Mutating a minibinder against a Bacillales helix-turn-helix transcriptional regulator

The target is a helix-turn-helix transcriptional regulator from Bacillales: METELLMCGYSHHTAPFYSDAHGQSMPGYLFRLQTEGAASALNEGKMETIGAGDLLLIGPGDTYRLVIEAQEHPQRGHVVFSSDYYLSCRGTWLNDWWDARQRPLLSRIHYEERLLPLWRMLILERRRLEGGQAELADYLLRTICLTIDRQLDERSAARGRPFIAARLKSYIEEHASRPFSLEEPAAHVGLSVSRISHLFKACYGKTIVEYTQEIRLTIALERLRYSVMTLEQIAESCGFGSYSYFFRVFRKKYGLSPSDYRAAHAPELATGANRGVRTAQAQAPASRSRLSAQHRGRSNPS

The starting design is a 74-residue minibinder: MEEIFKIDGIELEISADPEDKEELKEAIRKLWKELVSRTSSYDAHLEFMIQVNEFLKENGIDLSLEDIFDIIRE

Here is the predicted structure of the unmutated complex.
């Protein structure tokens, strides 16, 4: 086995406590997840207050120092109250995992849905009367490590440019079939129009307008092939607002007109032979002019 | 040799012949089992290993915290 669980459990403190290794190497790695109340922990040379959701990852070269002391509680006054889940471990798999990337000593994470249940399963396996199964504990510990990595990546993505860009992308995909101004997705993510335009381009290699056009064109291709709608009805229902604009964007993207595309890929619809066979009728979206006018008139590329 | 460890309000008394290594290890394991039955705090458990280590050093036995953990888990 490439993992060894040294200790795991749940701590609850109602009296002051000071903890460190007194300059010695810790017995393996320590993962400590605060779940209730408060404590203070050494991070980058400075004692920081920690609370629910704060995860400590202590390994070789790190100093573990924790102070638990009284704090104001709204109902109980000045009391000591701190709870955590912990594990300590060692092994060659953990050394490889630890060395594969840099991780902050202290991070705020979302733990309640996945990480905490896994931790509780590990504690239960360790505490079985007949003894735990070493292989099951090994898989649970590796799963905890990889789940920590996922939570760290999700937190970094949530604060970073890729998360905001992904929310913009989802908004565009949901709303593309109607006109919208760039103020709408900007408000959705809490940024300016200029900021979202730059961010989206940096993350996806194309502008918001270009991506919106691609989504609209995909819908238009389906309606050219499978509906009896006129070219003008297709332009309006896909959020282009006018046939002239639809024609230019379509031809630029595909190298032929919408009419020529229909003739090539749905000749029965081009001749009117299937006039009596219909699928669903699309209604025109509300306003089309805001996206076209604002984007064409701004400094962002289009 | 004798010592009282005070950890998080818990008192643990050790008495063992330092020349009888098996007796000493078993005494440490007995105190560890008592400590873990009374608290699940990692910080109390770490403090136990530190105090045991300091006690052993005062009696000429130089071990790492990892060595002490290896003793208590046997």
């Amino acid at each position: 086995m490439e993992t060894e669980l040294l200790m795991c459990g749940y701590s609850h403190h109602t009296a002051p406590f000071y903890s460190d290794a007194h300059g010695q190497s810790m017995p393996g790695y320590l993962f400590r997840l605060q779940t209730e109340g408060a404590a203070s922990a050494l991070n980058e040379g400075k004692m920081e207050t920690i609370g629910a959701g704060d995860l400590l990852l202590i390994g070789p070269g790190d100093t573990y120092r924790l102070v638990i002391e009284a704090q104001e509680h709204p109902q109980r006054g000045h009391v000591v109250f701190s709870s955590d889940y912990y594990l300590s471990c060692r092994g060659t798999w953990l050394n490889d995992w630890w060395d594969a990337r840099q991780r902050p000593l202290l991070s705020r994470i979302h733990y309640e849905e996945r990480l905490l249940p896994l931790w509780r399963m590990l504690i239960l396996e360790r505490r079985r009367l007949e003894g735990g199964q070493a292989e099951l504990a090994d898989y649970l510990l590796r799963t905890i490590c990889l789940t920590i990595d996922r939570q760290l990546d999700e937190r970094s993505a949530a604060r970073g440019r890729p998360f905001i860009a992904a929310r913009l992308k989802s908004y565009i995909e949901e709303h593309a079939s109607r006109p919208f101004s760039l103020e709408e997705p900007a408000a959705h993510v809490g940024l300016s129009v200029s900021r979202i335009s730059h961010l989206f381009k940096a993350c996806y290699g194309k502008t918001i307008v270009e991506y919106t056009q691609e989504i609209r064109l995909t819908i238009a291709l389906e309606r050219l092939r499978y509906s009896v709608m006129t070219l003008e009805q297709i332009a309006e229902s896909c959020g282009f607002g006018s046939y002239s604009y639809f024609f230019r964007v379509f031809r630029k993207k595909y190298g032929l007109s919408p009419s020529d595309y229909r003739a090539a890929h749905a000749p029965e619809l081009a001749t009117g032979a299937n006039r009596g066979v219909r699928t669903a009728q699309a209604q025109a979206p509300a306003s089309r002019s805001r996206l076209s006018a604002q984007h064409r008139g701004r400094s962002n590329p289009s | 040799m004798e010592e009282i460890f005070k950890i998080d309000g818990i008192e643990l008394e050790i008495s063992a012949d330092p020349e009888d290594k098996e007796e000493l290890k078993e005494a440490i394991r007995k105190l560890w089992k008592e400590l873990v039955s009374r608290t699940s705090s990692y910080d109390a458990h770490l403090e136990f290993m530190i105090q045991v280590n300091e006690f052993l050093k005062e009696n000429g036995i130089d071990l790492s915290l990892e060595d002490i953990f290896d003793i208590i888990r046997e």

Nothing here is measured; every structure and every outcome is a computed prediction.

His45Trp, in the binder's second helix, underperforms the starting design, our initial reference, by a wide margin in silico. The histidine only grazes target Met7 and Tyr86, and with tryptophan in its place the binder no longer docks convincingly. A large, rigid indole is probably more than this space can take.

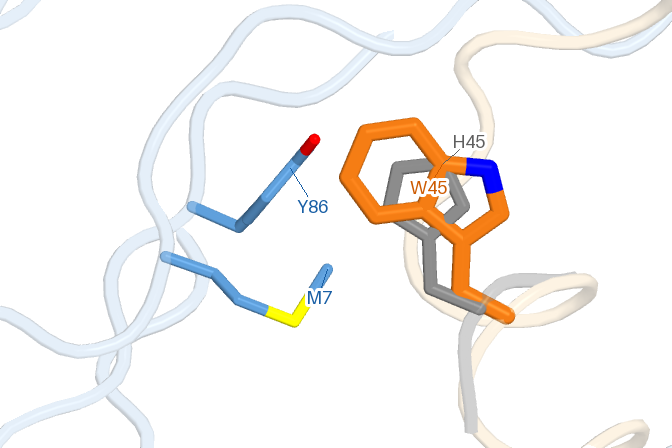
His45Trp, with the old side chain in gray, the new one in orange and target Met7 and Tyr86 in blue. Each close-up shows one of several predicted models, with close polar atoms joined by dashes; the text counts only contacts that most of the models share.

Ser40Val, in the loop before helix 2, performs about level with the reference and is not kept. Valine gives up the serine's hydrogen bond to the backbone of target Tyr10 but retains the main-chain bond to target Tyr86. Elsewhere, binder His45 settles against target Met7, while binder Asn53 loses its hydrogen bond to target Gln24. The serine hydroxyl appears dispensable.

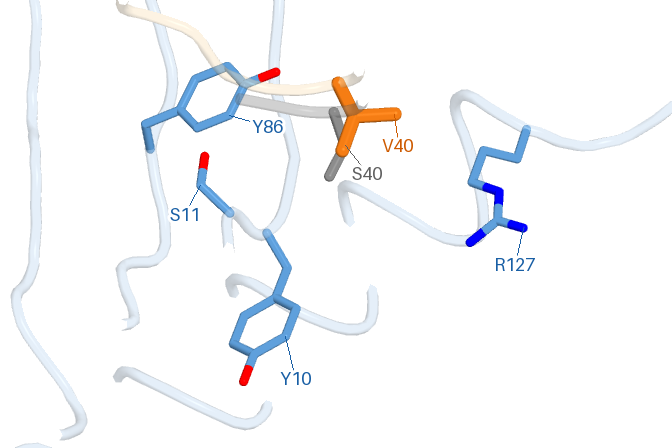
Ser40Val beside target Tyr10, Ser11, Tyr86 and Arg127.

With Met49Trp in helix 2, the design underperforms badly. Methionine lies at the edge of contact with target Met7 and Pro27. Tryptophan does rest against that proline, but the binder shifts and its Asp43 loses a hydrogen bond to target Ser19. The added bulk seems to gain a local contact by unseating the helix.

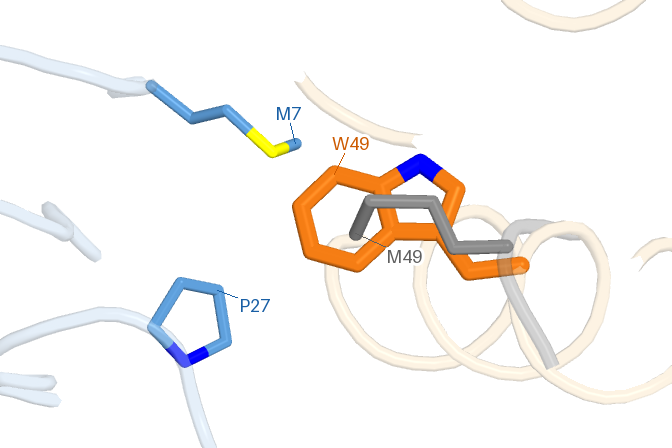
Met49Trp with target Met7 and Pro27.

Phe69Val, in helix 3, falls far below the reference. The phenylalanine covers Leu6 and Met7 on a target strand, whereas the valine variant has no dependable predicted placement. Valine is hydrophobic too, but presumably too short to reach that surface from the helix.

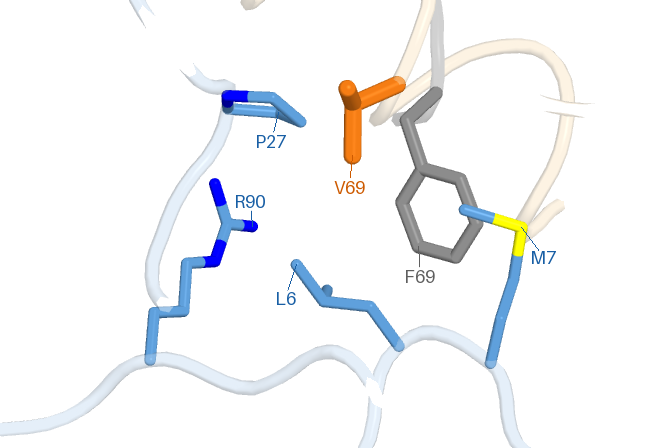
Phe69Val near target Leu6, Met7, Pro27 and Arg90.

The helix 2 mutation Leu46Ile underperforms heavily in silico. Leucine nestles against target Met26 and Tyr64, and its isomer leaves the binding mode uncertain. Since the two are the same size, shape is the likely issue: isoleucine branches next to the backbone, which may suit both the pocket and the helix less well.

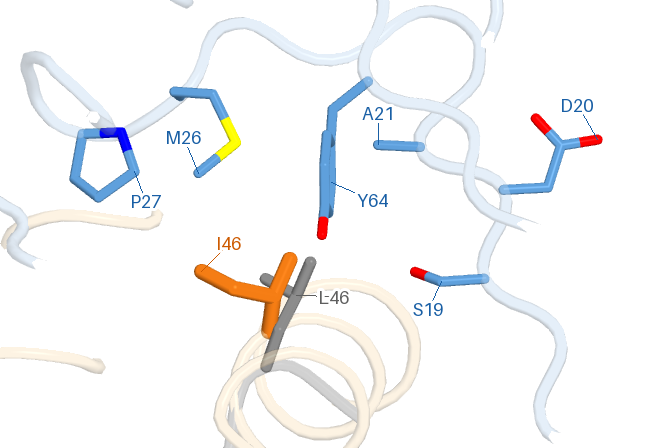
Leu46Ile among target residues including Asp20, Met26 and Tyr64.

A turn further along, Ile50Trp also greatly underperforms the reference. Isoleucine sits against Ala21 and His22 in a target loop, and no reliable complex emerges with tryptophan. The loop may lie too close to the helix to admit so large a ring.

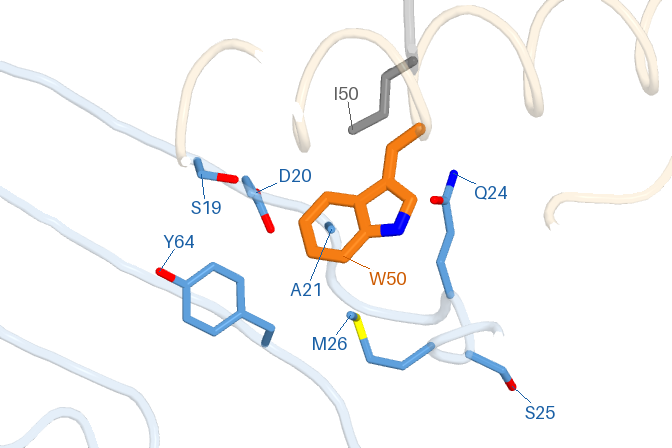
Ile50Trp with target residues including Ala21, Gln24, Met26 and Tyr64.

Glu47Ser, also in helix 2, outperforms the starting design in silico and becomes the reference. The glutamate only skims target Phe17 and His22, but serine fits against Phe17, and binder Phe69 picks up a contact with target Pro27. Removing a long, charged side chain from beside an aromatic ring plausibly lets the surfaces meet more closely, without the cost of stripping water from a carboxylate.

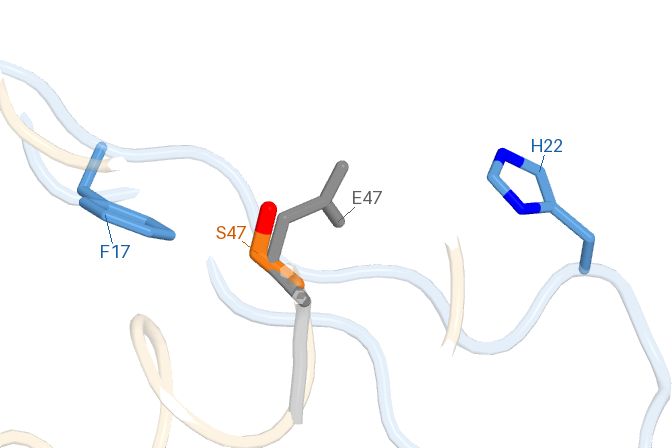
Glu47Ser next to target Phe17 and His22.

On this Ser47 background, the loop mutation Ser40Asp makes no appreciable difference, so the reference stands. Aspartate trades the hydrogen bond to the target's Tyr10 backbone for a salt bridge with target Arg127, while binder Leu65 loses touch with target Pro27. The main-chain bond to target Tyr86 persists, as it does with valine, suggesting that the backbone matters more here than the side chain.

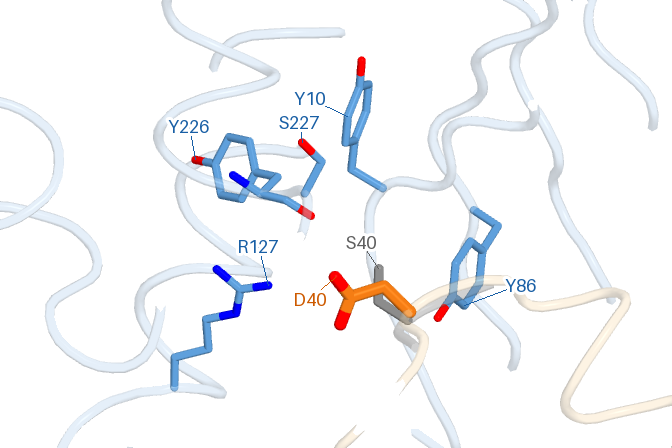
Ser40Asp with target residues including Tyr10, Tyr86 and Arg127.

Shortening a helix 3 side chain with Glu66Asp makes the design underperform severely. Glutamate forms a salt bridge with target Arg90, and the aspartate variant cannot be placed with any certainty. The charge is unchanged, so the likely problem is reach, with the carboxylate held one methylene closer to the helix.

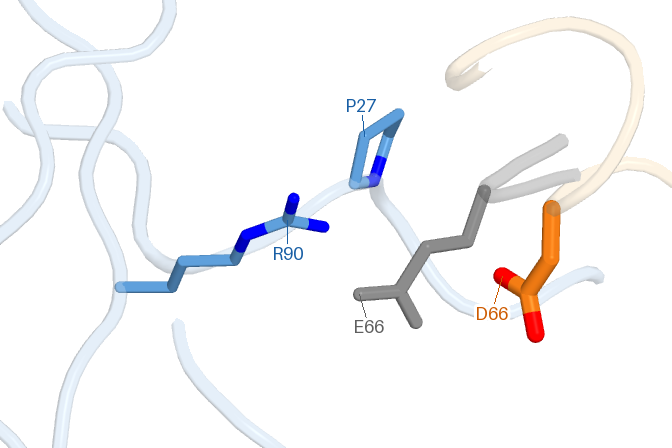
Glu66Asp laid onto the reference's pose, with target Pro27 and Arg90.

Tyr42Leu, at the start of helix 2, underperforms by a large margin. The tyrosine is surrounded by target Met7, Met26, Leu30, Tyr64 and Tyr86, and its backbone hydrogen-bonds to target Ser11. With leucine, the prediction settles on no clear complex. This pocket looks like a principal anchor, which a smaller aliphatic side chain probably cannot fill.

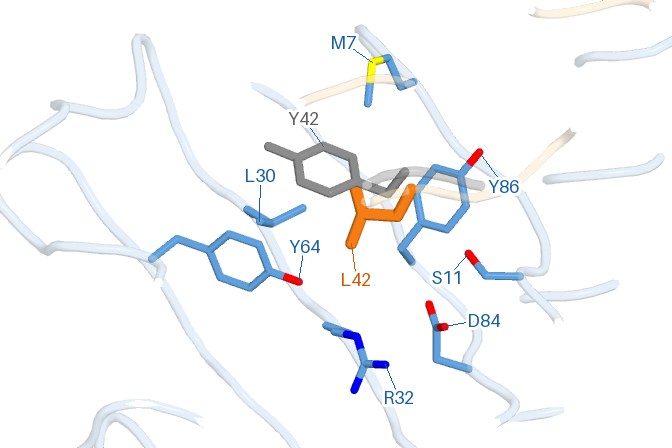
Tyr42Leu amid target residues including Met7, Leu30, Tyr64 and Tyr86.

The variant carrying Asn53His, later in helix 2, trails far behind the reference. Asparagine hydrogen-bonds to target Gln24, which histidine merely brushes. The losses extend well beyond the site: binder Asp43, Leu65 and Asp70 give up their hydrogen bond, packing and salt bridge with target Ser19, Pro27 and Arg90, respectively. The ring may disturb how the whole binder sits.

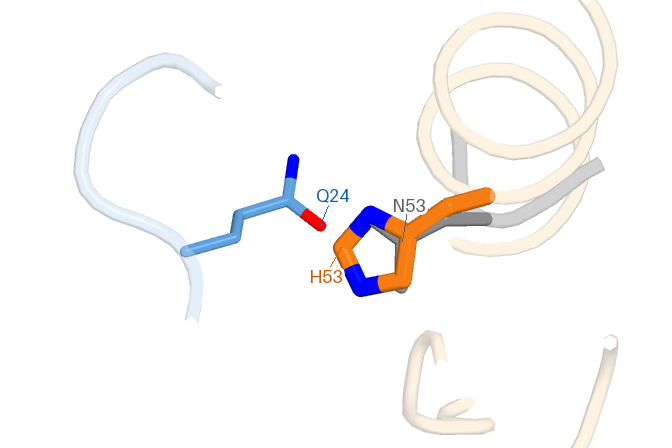
Asn53His alongside target Gln24.

In helix 1, Trp32Tyr underperforms the reference. Tryptophan lies against target Met7, and the smaller tyrosine scarcely reaches it. Binder His45 gains contact with that methionine, while binder Leu65 comes away from target Pro27. The broader indole seems to be the better cover for this hydrophobic patch.

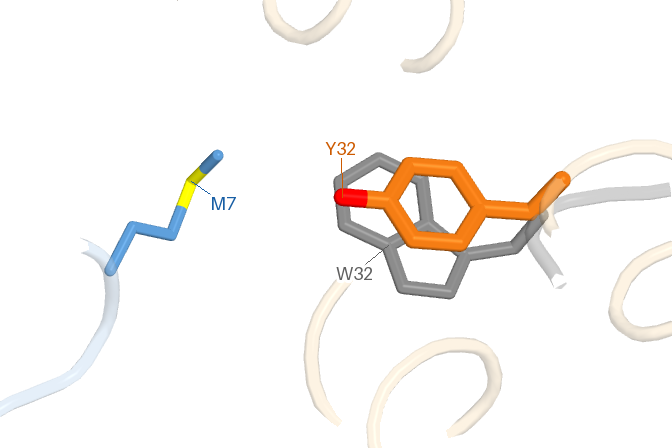
Trp32Tyr beside target Met7.

Ala44Val, in helix 2, strongly underperforms in silico. Both side chains contact target Phe17, and the only evident loss is between binder Leu65 and target Pro27, so the contacts do not explain the size of the drop. Crowding or valine's weaker preference for helices could contribute.

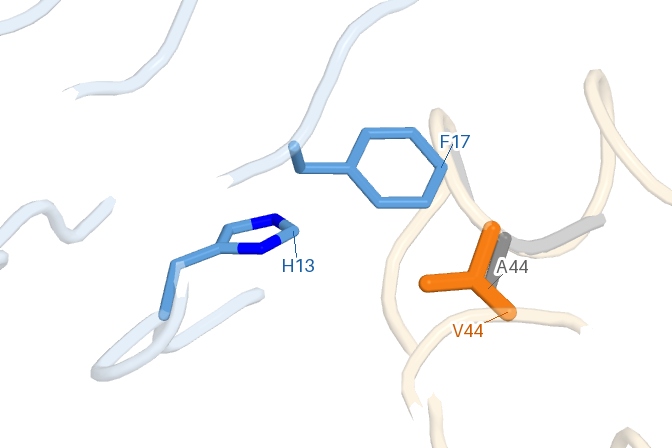
Ala44Val with target His13 and Phe17.

Asp8Tyr, in a loop near the binder's amino terminus, leaves the design far short of the reference. The aspartate leans on target Phe17, and the tyrosine variant yields no trustworthy arrangement of the two proteins. Aromatic rings often pair well, but this position may lack the room or the geometry.

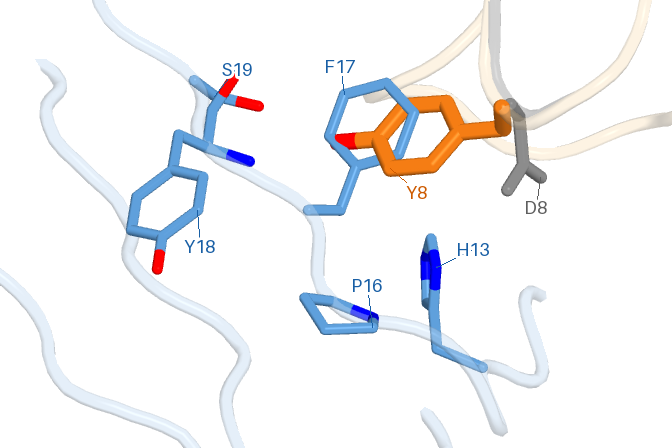
Asp8Tyr overlaid on the reference's pose, near target His13, Pro16, Phe17, Tyr18 and Ser19.

With His45Lys in helix 2, the design outperforms the reference in silico, and Lys45 is carried forward with Ser47. Where histidine hardly engages either residue, lysine lies along target Met7 and hydrogen-bonds to target Tyr86. Binder Glu54 also gains a hydrogen bond to target His22, although binder Asn53 loses its bond to target Gln24 and binder Phe69 its contact with target Pro27. A slim, flexible chain with a polar tip can apparently thread into a space that histidine underuses and tryptophan overfills.

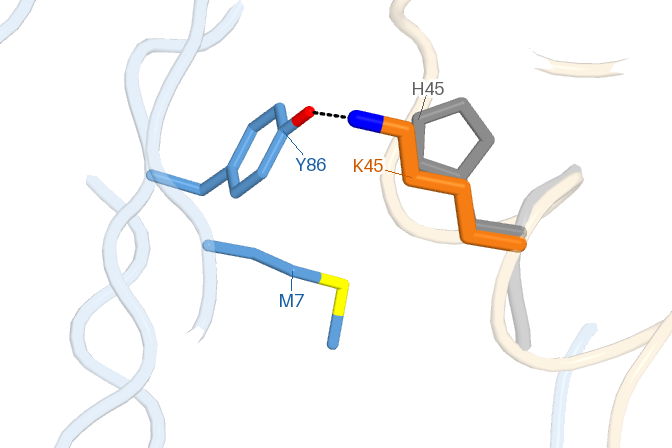
His45Lys with target Met7 and Tyr86.

Against this new reference, the helix 2 mutation Tyr42Phe underperforms. Phenylalanine keeps the same pocket neighbours and the backbone bond to target Ser11, and binder Asn53 and Phe69 even regain their contacts with target Gln24 and Pro27. The contacts therefore leave the result unexplained. Taken with the larger drop for leucine, it suggests that the ring does much of the work and the hydroxyl adds something further.

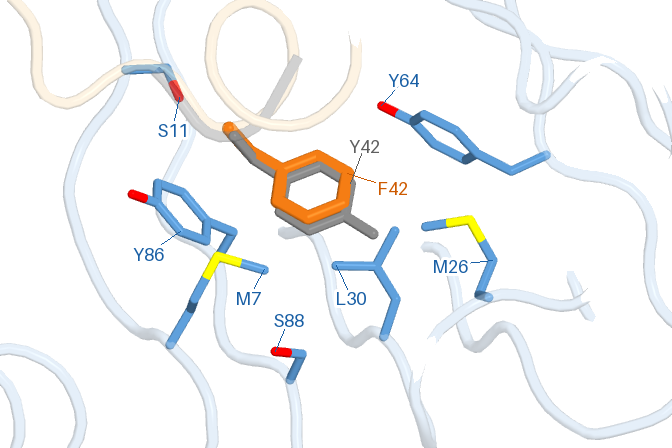
Tyr42Phe among target residues including Met7, Met26, Leu30, Tyr64 and Tyr86.

At the neighbouring position, Asp43Leu underperforms drastically. Aspartate rests against target Phe17 and Ser19 and hydrogen-bonds to target Ser19 and Tyr64, despite the like charge of target Asp84 nearby. Leucine would remove that repulsion, yet it gives no well-defined complex. The hydrogen bonds, which its side chain cannot make, probably outweigh the electrostatic cost.

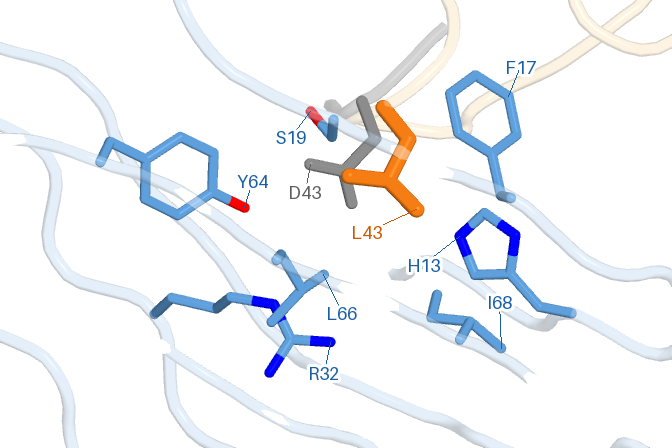
Asp43Leu superimposed on the reference's pose, with target residues including Phe17, Ser19 and Tyr64.

The best design is Glu47Ser + His45Lys, which far outperforms the starting design in silico and has a confidently predicted interface: MEEIFKIDGIELEISADPEDKEELKEAIRKLWKELVSRTSSYDAKLSFMIQVNEFLKENGIDLSLEDIFDIIRE

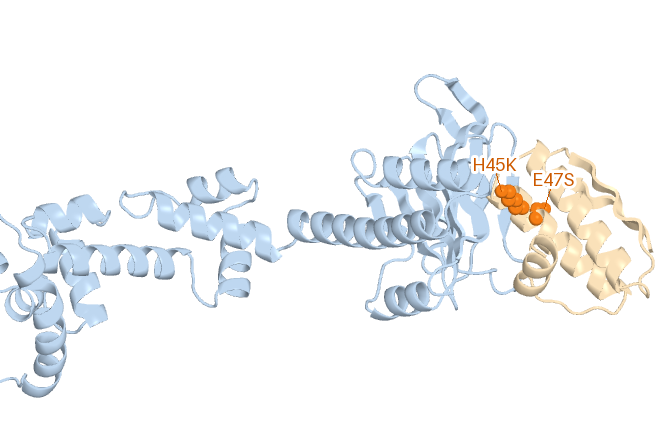
The whole final complex, with the target in pale blue, the binder in pale orange and the side chains of binder Lys45 and Ser47 as orange spheres.

The predictions favor a binder whose second helix fits closely against the target's strands and adjoining loops. At its centre, they prefer tyrosine at binder position 42 for the pocket lined by target Met7, Met26, Leu30, Tyr64 and Tyr86, aspartate at 43 for the hydroxyls of target Ser19 and Tyr64, and leucine at 46 against target Met26 and Tyr64. Position 45 does best with lysine, which offers a nonpolar stem to target Met7 and a hydrogen bond to target Tyr86. Around target Phe17, compact side chains are favored, namely binder Asp8, Ala44 and Ser47.

On the flanking helices, the predictions favor large aromatics at binder positions 32 and 69 to cover target Met7, and the full length of glutamate at 66 to join binder Asp70 in pairing with target Arg90. Binder position 40 accepts serine, valine or aspartate, each preserving the backbone hydrogen bond. The changes to avoid, for predicted binding, are bulkier rings at binder positions 8, 45, 49, 50 and 53, branching next to the backbone at 44 and 46, smaller side chains at 32, 42, 66 and 69, and a hydrophobic replacement for Asp43.